# Substitutions in an antibody Fv directed at a GIY-YIG nuclease family protein

The target was a GIY-YIG nuclease family protein from the Bacteroidota/Chlorobiota group.

Target sequence (residues cited without a prefix): MNFVYVLKSQQDGKRYIGLTNNLEKRLRQHNSGKVKSTKNRRPFSLVYYEEFEDRSEAAQREKFFKTGKGREFLNNKLMVL

Starting Fv (heavy chain H: and light chain L:, each numbered sequentially): VH: QVQLVQSGAELKKPGSSVKVSCKASGYTSDVYAINWVKQAPGQGLEWIGRINDNFDILHYNQDFKDKATLTVDKSTNTAYMELSSLRSEDTAVYYCARSLVFTIYDWGQGTLVTVSS VL: DIQMTQSPSTLSASVGDRVTITCKASENVDEELSWYQQKPGKAPKLLIYGADYLQTGVPSRFSGSGSGTDFTLTISSLQPDDFATYYCGQTYSPVNTFGQGTKVEVK

Backbone model:
């Protein structure tokens, strides 16, 4: 199973978008400071994810979330929460 | 305090159905899913399925796919499990349980469903 | 589905003993293994998640270890409150599975 996930930094309020095959392990890695790109933005909350059996589809979805249209989708989705 | 409060015990006849509720309270926010777990008398834990209605994510144990139906009422923050075509083998305590993704952190108090002629 | 096998099925022990329970997965689950405690008539309670992370409020005499397929729950000095049934559960797969349980009882 592949996961495209969205974190929110409690430090700066901004998102991080990633792809993993083990979402709970990846979240622990981010919050323990083992991920260089997010180390200074900890702690993080998981705010959204999608599951994919196909790694290629997950990669395409991750890229979509990093576009302007993907940001609009996430803004609409997360405002309900 | 996060709490999962389940509906009361049920006594059912074979062939009927039952709908067990699980109301979540005390959450501050966040993504979570509601899992359902069966424990027959004197037996271990058997995972039934999980629902995260916020993201339209639903997984079933294959053994329960034709037995259990999982739903959520977001307006009342209540999850439901309906068991159909009840048989004596369905007699068990049923737990609801909260997970972030797959790891279960909190459990409801359990609901005894007894199926008897 | 990933099969989880616990050993032993039943364990007799005295207060103060070091207790070790093992859990084996039929395939790799990384560190995605949880341990639960259940007392008669009560819901399970989470002790350990992610193989070795202690849940808030759980006494430090409980510890977990392992990765991949082989996992261990240890109680360093058994207390009267620790007589219970213990379950492992893998959380790597979308389909969760539990071990059959280990009953820890008074010797």
């Amino acid at each position: 199973m592949n996961f495209v996930y969205v974190l929110k930094s409690q430090q700066d309020g901004k998102r991080y978008i990633g792809l993993t095959n083990n979402l709970e392990k990846r979240l622990r890695q981010h919050n323990s400071g083992k991920v260089k790109s997010t180390k200074n933005r900890r702690p993080f909350s998981l705010v959204y994810y999608e599951e994919f059996e196909d790694r290629s589809e997950a990669a395409q979805r991750e890229k979509f979330f990093k576009t302007g249209k993907g940001r609009e989708f996430l803004n609409n989705k997360l405002m309900v929460l | 305090q996060v709490q999962l409060v389940q509906s009361g015990a049920e006594l059912k006849k074979p062939g009927s159905s039952v709908k067990v509720s699980c109301k979540a309270s005390g959450y501050t926010s966040d993504v979570y899913a509601i899992n359902w777990v069966k424990q027959a008398p004197g037996q271990g834990l058997e995972w039934i399925g999980r629902i995260n209605d916020n993201f339209d994510i639903l997984h079933y144990n294959q053994d329960f796919k034709d037995k259990a139906t999982l739903t959520v009422d977001k307006s009342t923050n209540t999850a439901y499990m309906e068991l159909s075509s009840l048989r004596s083998e369905d007699t068990a305590v049923y737990y609801c349980a909260r997970s972030l993704v797959f790891t279960i952190y909190d459990w409801g108090q359990g609901t005894l469903v007894t199926v008897s002629s | 589905d990933i099969q989880m096998t616990q050993s032993p099925s039943t364990l007799s022990a005295s207060v103060g003993d070091r207790v070790t329970i093992t859990c084996k997965a039929s395939e790799n689950v990384d560190e995605e293994l949880s341990w639960y405690q259940q007392k008669p008539g009560k819901a399970p309670k989470l002790l350990i998640y992610g193989a070795d992370y202690l849940q808030t409020g759980v006494p430090s005499r409980f510890s977990g270890s392992g990765s991949g397929t082989d996992f261990t729950l240890t109680i360093s000095s058994l207390q009267p409150d620790d007589f219970a049934t213990y379950y492992c559960g893998q959380t790597y797969s979308p389909v969760n599975t539990f071990g059959q349980g280990t009953k820890v009882e008074v010797k």

Every structure and every effect on binding described here was computed, not measured.

## 1. H:T103G

H:T103, in CDR-H3, hydrogen-bonded to the target's helical residue E24 through both backbone and side chain. With glycine in its place, predicted binding was far weaker, and the starting design remained the parent.

The candidate could not be placed reliably on the target. Glycine has no hydroxyl to offer the carboxylate, and its flexibility may also have unsettled the backbone interaction.

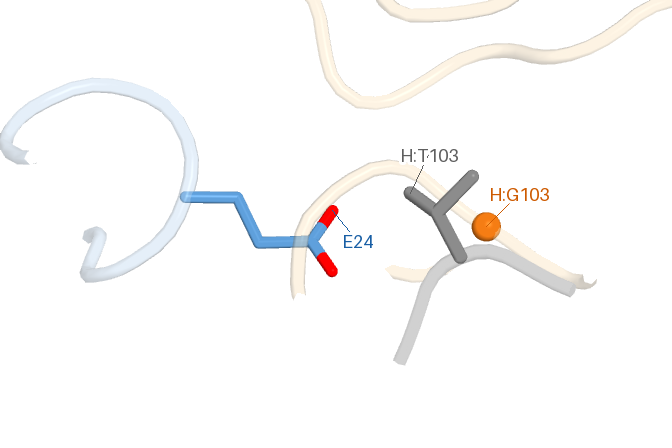
H:T103G beside target E24, overlaid on the parent's pose, with the old side chain gray, the new residue orange and the target blue. Each close-up shows one of several predicted models, with close polar atoms joined by dashes; only those that persist from model to model count as bonds in the text.

## 2. H:V101N

In the same loop, H:V101 rested against L23 and E24 and made a backbone hydrogen bond to E24. The asparagine candidate came out far behind in the prediction and was dropped.

No dependable model of the complex emerged. Asparagine is near valine in size, so the likely cost was putting a polar amide against the nonpolar side chain of L23.

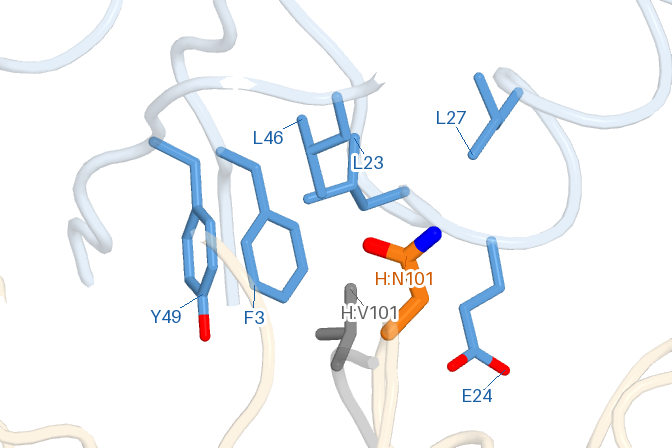
H:V101N overlaid on the parent's pose, among target F3, L23, E24, L27, L46 and Y49.

## 3. H:D30N + H:I57T

H:D30, in CDR-H1, had no consistent partner, while H:I57, in CDR-H2, lay against Y49 on a target strand. Predicted binding was stronger with the two substitutions, and this candidate became the parent.

H:N30 now touched L81, and H:T57 met E51. Elsewhere, H:N54 gained a backbone hydrogen bond to K77, and H:V101 reached F3 but lost its backbone bond to E24. Packing of H:L100 on L46 and L:Y92 on N22 also fell away. Threonine plausibly suited the charged E51 better than isoleucine, although this comparison could not divide the credit between the substitutions.

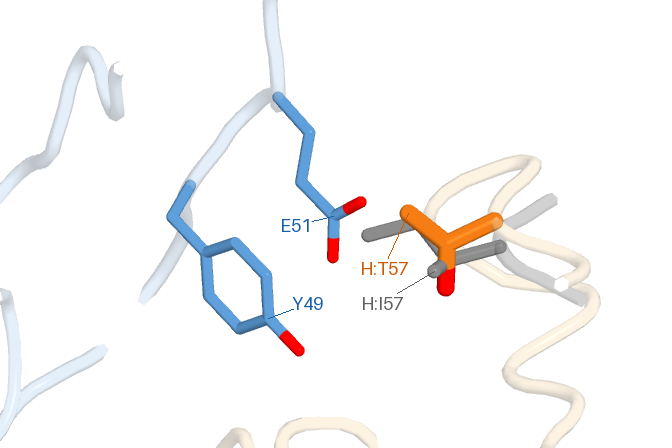
H:I57T with target Y49 and E51.

## 4. H:V101A + L:D30S

In the new parent, H:V101 contacted F3, L23 and E24, and L:D30 of CDR-L1 hydrogen-bonded to N22. Shortening both left predicted binding much weaker, so neither substitution was kept.

H:A101 retained F3 and formed a backbone hydrogen bond to Y49, but left L23 and E24. L:S30 found no lasting partner. Among other shifts, H:F102 gained contact with M1 and E51 while losing its backbone bond to E24. Alanine may have been too small to hold CDR-H3 against the helix, though the lost bond to N22 could also have mattered.

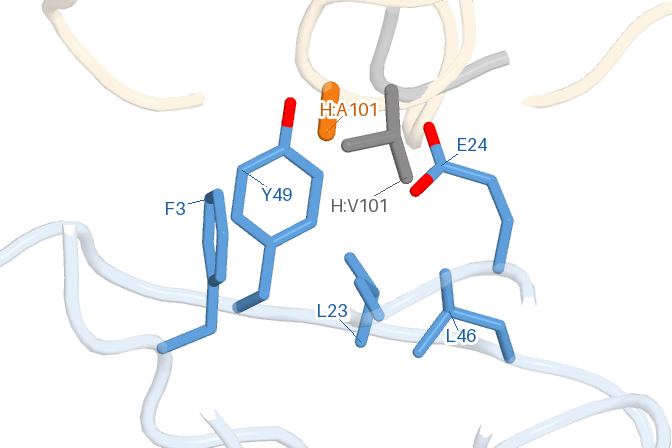
H:V101A among target F3, L23, E24, L46 and Y49.

## 5. H:V101Y

Tyrosine next replaced the valine lying against F3, L23 and E24. This candidate finished far behind the parent in the prediction and was set aside.

Its position on the target was uncertain, but the ring was probably too bulky. Together with the asparagine and alanine results, this suggested a site fitted to a compact, branched, nonpolar side chain.

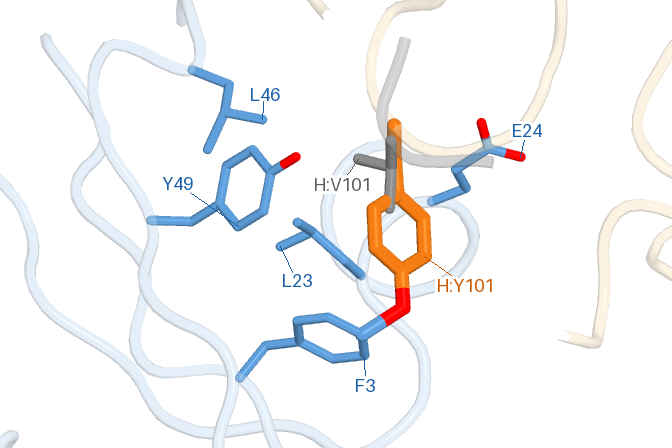
H:V101Y with target F3, L23, E24, L46 and Y49.

## 6. L:G50N

L:G50, in CDR-L2, only grazed R28 on the target helix. Asparagine made predicted binding weaker, and glycine stayed.

L:N50 did lie against R28, but the hydrogen bonds from L:D30 to N22 and H:N54 to K77 disappeared. A side chain here may have nudged the Fv out of register, costing more than the added contact returned.

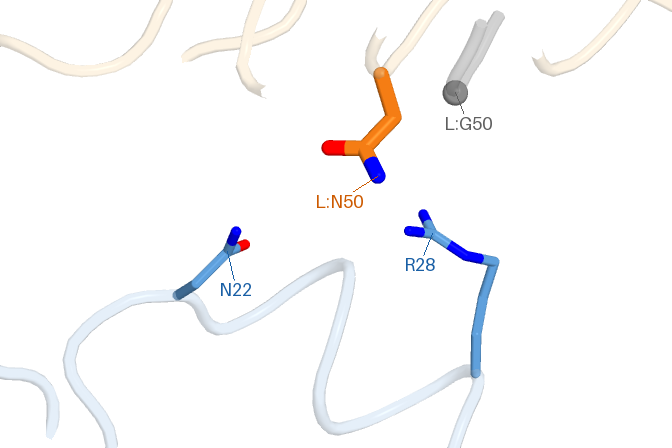
L:G50N near target N22 and R28.

## 7. H:T57N

H:T57 sat against E51 in the parent. With asparagine there, predicted binding was essentially unchanged, and threonine was retained.

H:N57 hydrogen-bonded to E51, which H:F102 now touched as well. A new hydrogen bond often just replaces one to water, which may explain why the two small polar residues served about equally.

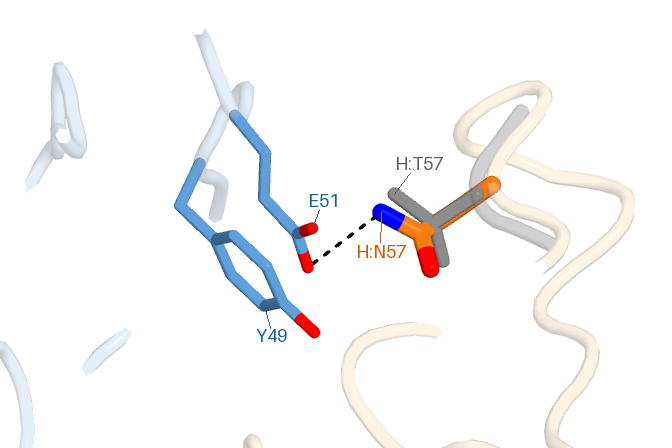
H:T57N beside target Y49 and E51.

## 8. L:E32T

L:E32, in CDR-L1, touched N22 and formed a salt bridge with R28, but also lay near the like charge of E24. The threonine candidate came out behind in the prediction and was not carried forward.

L:T32 made only glancing contact with N22 and E24, and the salt bridge was gone. Glutamate's reach and its attraction to R28 apparently outweighed any repulsion from E24.

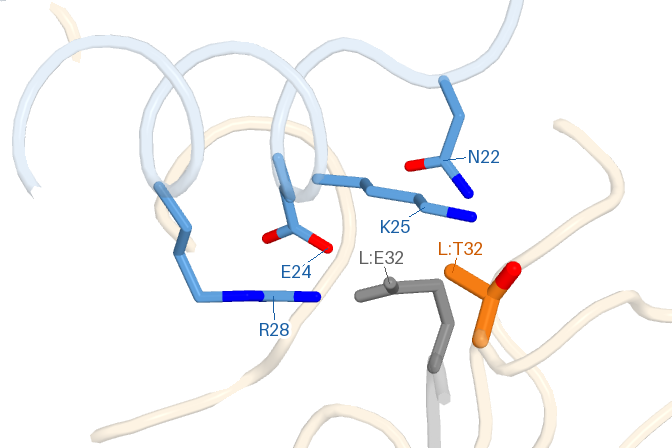
L:E32T with target N22, E24, K25 and R28.

## 9. H:L100T

H:L100, in CDR-H3, was only in marginal contact with E24 and L46. Predicted binding became far weaker with threonine, and the parent stood.

The complex could not be modelled with confidence. Leucine's sparse contacts did not explain so large a loss, but a shorter, polar residue branched at the β-carbon may have altered the shape of the loop.

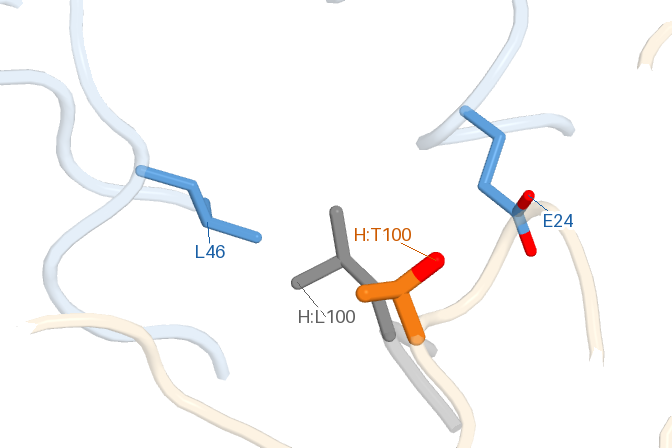
H:L100T overlaid on the parent's pose, near target E24 and L46.

## 10. H:L100F

The same leucine, at the fringe of E24 and L46, was exchanged for phenylalanine. This candidate came out ahead in the prediction and took over as parent.

H:F100 settled against L27 and L46, although H:V101 lost contact with F3. The larger ring seemed to span a hydrophobic patch between helix and strand that leucine had scarcely reached.

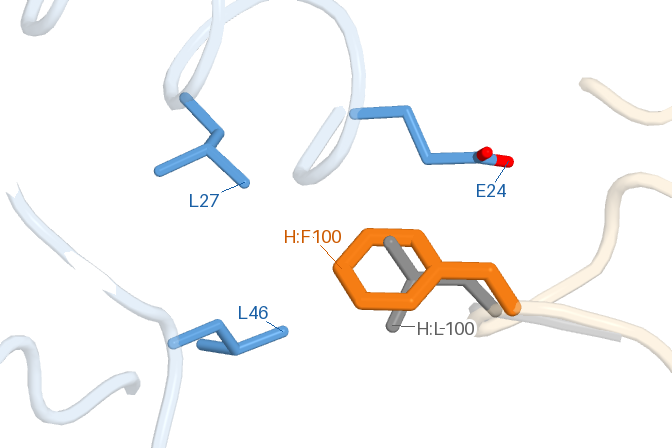
H:L100F with target E24, L27 and L46.

## 11. H:F100I

Isoleucine then replaced the ring resting on L27 and L46. The result was much weaker predicted binding, so phenylalanine was kept.

H:I100 merely brushed L46 and Y49, and L:D30 lost its hydrogen bond to N22. Hydrophobicity alone was evidently insufficient. The position appeared to reward reach, and both β-branched residues tried there had fared poorly.

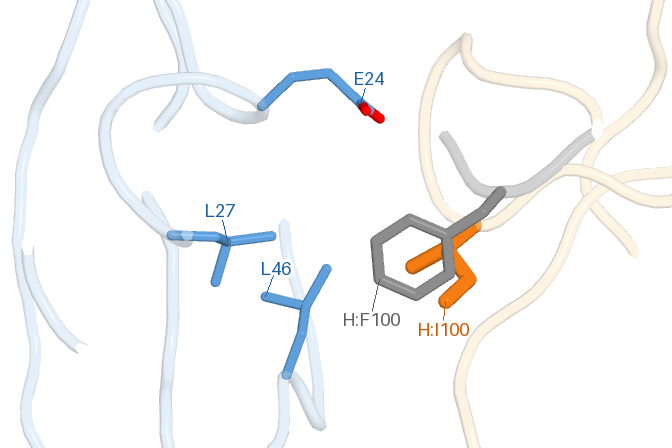
H:F100I beside target E24, L27 and L46.

## 12. H:F55V

H:F55, in CDR-H2, lay against the strand residues Y48 and Y49. Valine gave stronger predicted binding and passed into the parent.

H:V55 touched the same two tyrosines, so the contacts did not account for the gain. Possibly the smaller side chain covered this surface with less crowding.

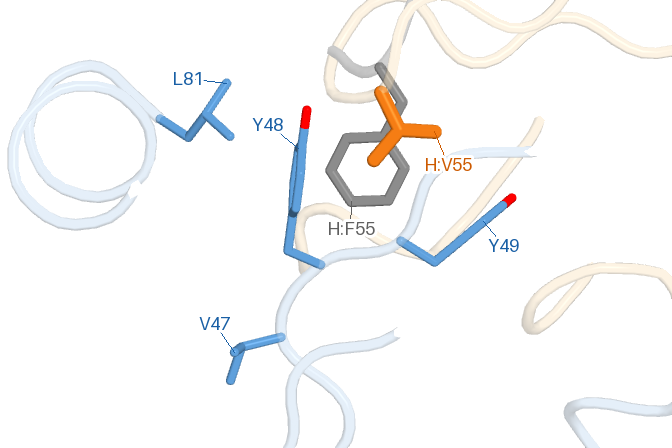
H:F55V among target V47, Y48, Y49 and L81.

## 13. L:D52S

L:D52, in CDR-L2, made no persistent contact with the target. The serine candidate moved ahead in the prediction and became the parent.

L:S52 had no regular partner either, but the contacts of neighboring CDR-L1 changed. L:D30 gained packing and a salt bridge with K25, while L:E31 exchanged its own salt bridge to K25 for packing. Removing a charge from this acidic region may have let the remaining carboxylates arrange themselves more favorably.

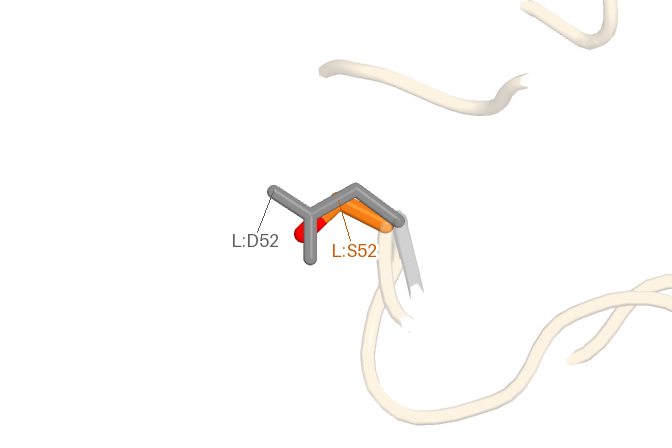
L:D52S, with no target residue near enough to be drawn.

## 14. H:D56G

H:D56, in CDR-H2, formed a salt bridge with K77. The glycine candidate ran about level with the parent in the prediction, and aspartate remained.

H:G56 had no stable contact with the target. The bridge therefore seemed to contribute little, as is common for ion pairs that compete with water.

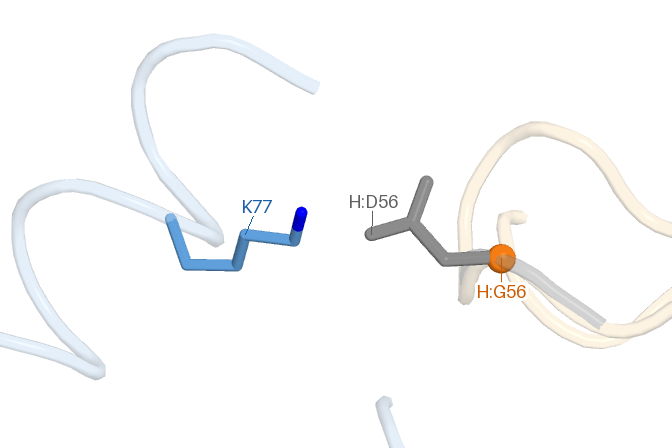
H:D56G beside target K77.

## 15. H:T57I

H:T57, in contact with E51, was returned to the isoleucine of the starting design. Predicted binding was far weaker, and the reversion was discarded.

H:I57 touched both Y49 and E51, yet H:T103 lost its backbone bond to E24, and the K25 salt bridge passed from L:D30 back to L:E31. A larger nonpolar group beside E51 may have shifted the whole Fv. This single substitution showed that threonine mattered to the prediction in its own right, at least in this parent.

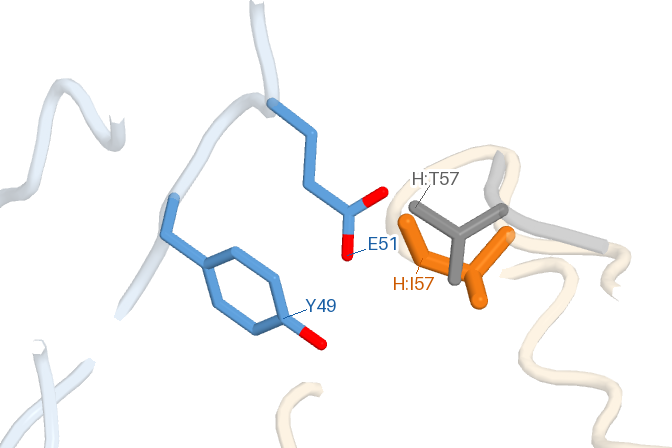
H:T57I with target Y49 and E51.

## 16. L:D30E + L:G50L

L:D30 hydrogen-bonded to N22 and met K25 through packing and a salt bridge, while L:G50 lay just within reach of R28. The double substitution came out far behind in the prediction, leaving the parent unchanged.

L:E30 bonded to N21 instead, and L:L50 pressed against E24, K25 and R28. Although H:F100 and H:Y105 gained contacts with E24, that residue lost its packing with H:V101 and its backbone bond with H:T103. Leucine may have wedged the helix out of position, in keeping with L:G50N, but the longer glutamate could also have been responsible.

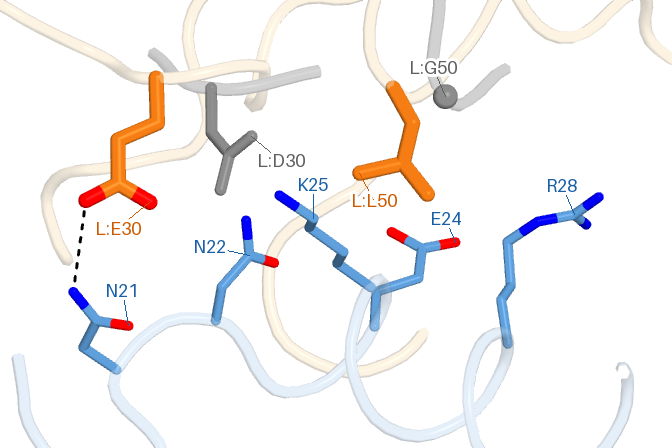
L:D30E + L:G50L with target N21, N22, E24, K25 and R28.

## The final design

Candidate 13 was the best overall. It carried H:D30N + H:F55V + H:I57T + H:L100F + L:D52S, its interface was modelled with confidence, and its predicted binding was far stronger than that of the starting Fv.

Final sequence: VH: QVQLVQSGAELKKPGSSVKVSCKASGYTSNVYAINWVKQAPGQGLEWIGRINDNVDTLHYNQDFKDKATLTVDKSTNTAYMELSSLRSEDTAVYYCARSFVFTIYDWGQGTLVTVSS VL: DIQMTQSPSTLSASVGDRVTITCKASENVDEELSWYQQKPGKAPKLLIYGASYLQTGVPSRFSGSGSGTDFTLTISSLQPDDFATYYCGQTYSPVNTFGQGTKVEVK

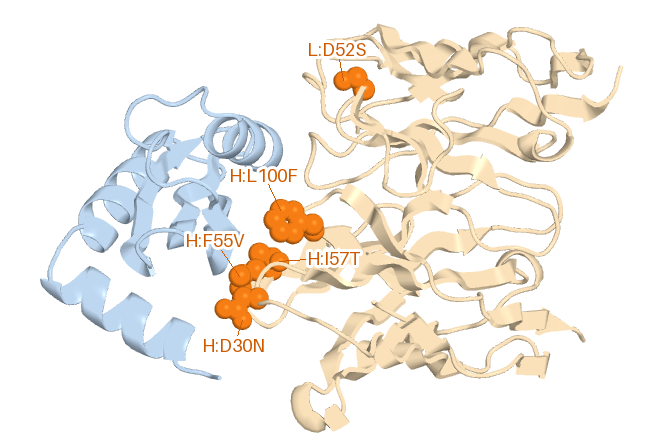
The final complex, with the target pale blue, the binder pale orange and side chains that differ from the start as orange spheres.

## What the predictions favored

The predictions favored a binder anchored by CDR-H3 on E24 and the hydrophobic surface beside it. This called for an aromatic ring at H:100 reaching L27 and L46, a compact valine at H:101 against L23, and threonine at H:103, which joined H:F102 in hydrogen-bonding to E24.

Along the target strand, valine was preferred to phenylalanine at H:55 against Y48 and Y49, and a small polar residue, threonine or asparagine, suited H:57 beside E51. In the light chain, the best design kept acidic residues at L:30 to L:32 facing N22, K25 and R28, with a neutral serine at L:52. The salt bridge from H:D56 to K77 appeared dispensable.

The predictions argued against β-branched residues at H:100, polar or bulky residues and probably alanine at H:101, glycine at H:103, isoleucine at H:57, threonine at L:32, and added bulk at L:50. Extra local contact tended not to pay when established hydrogen bonds to N22 or E24 were lost along with it.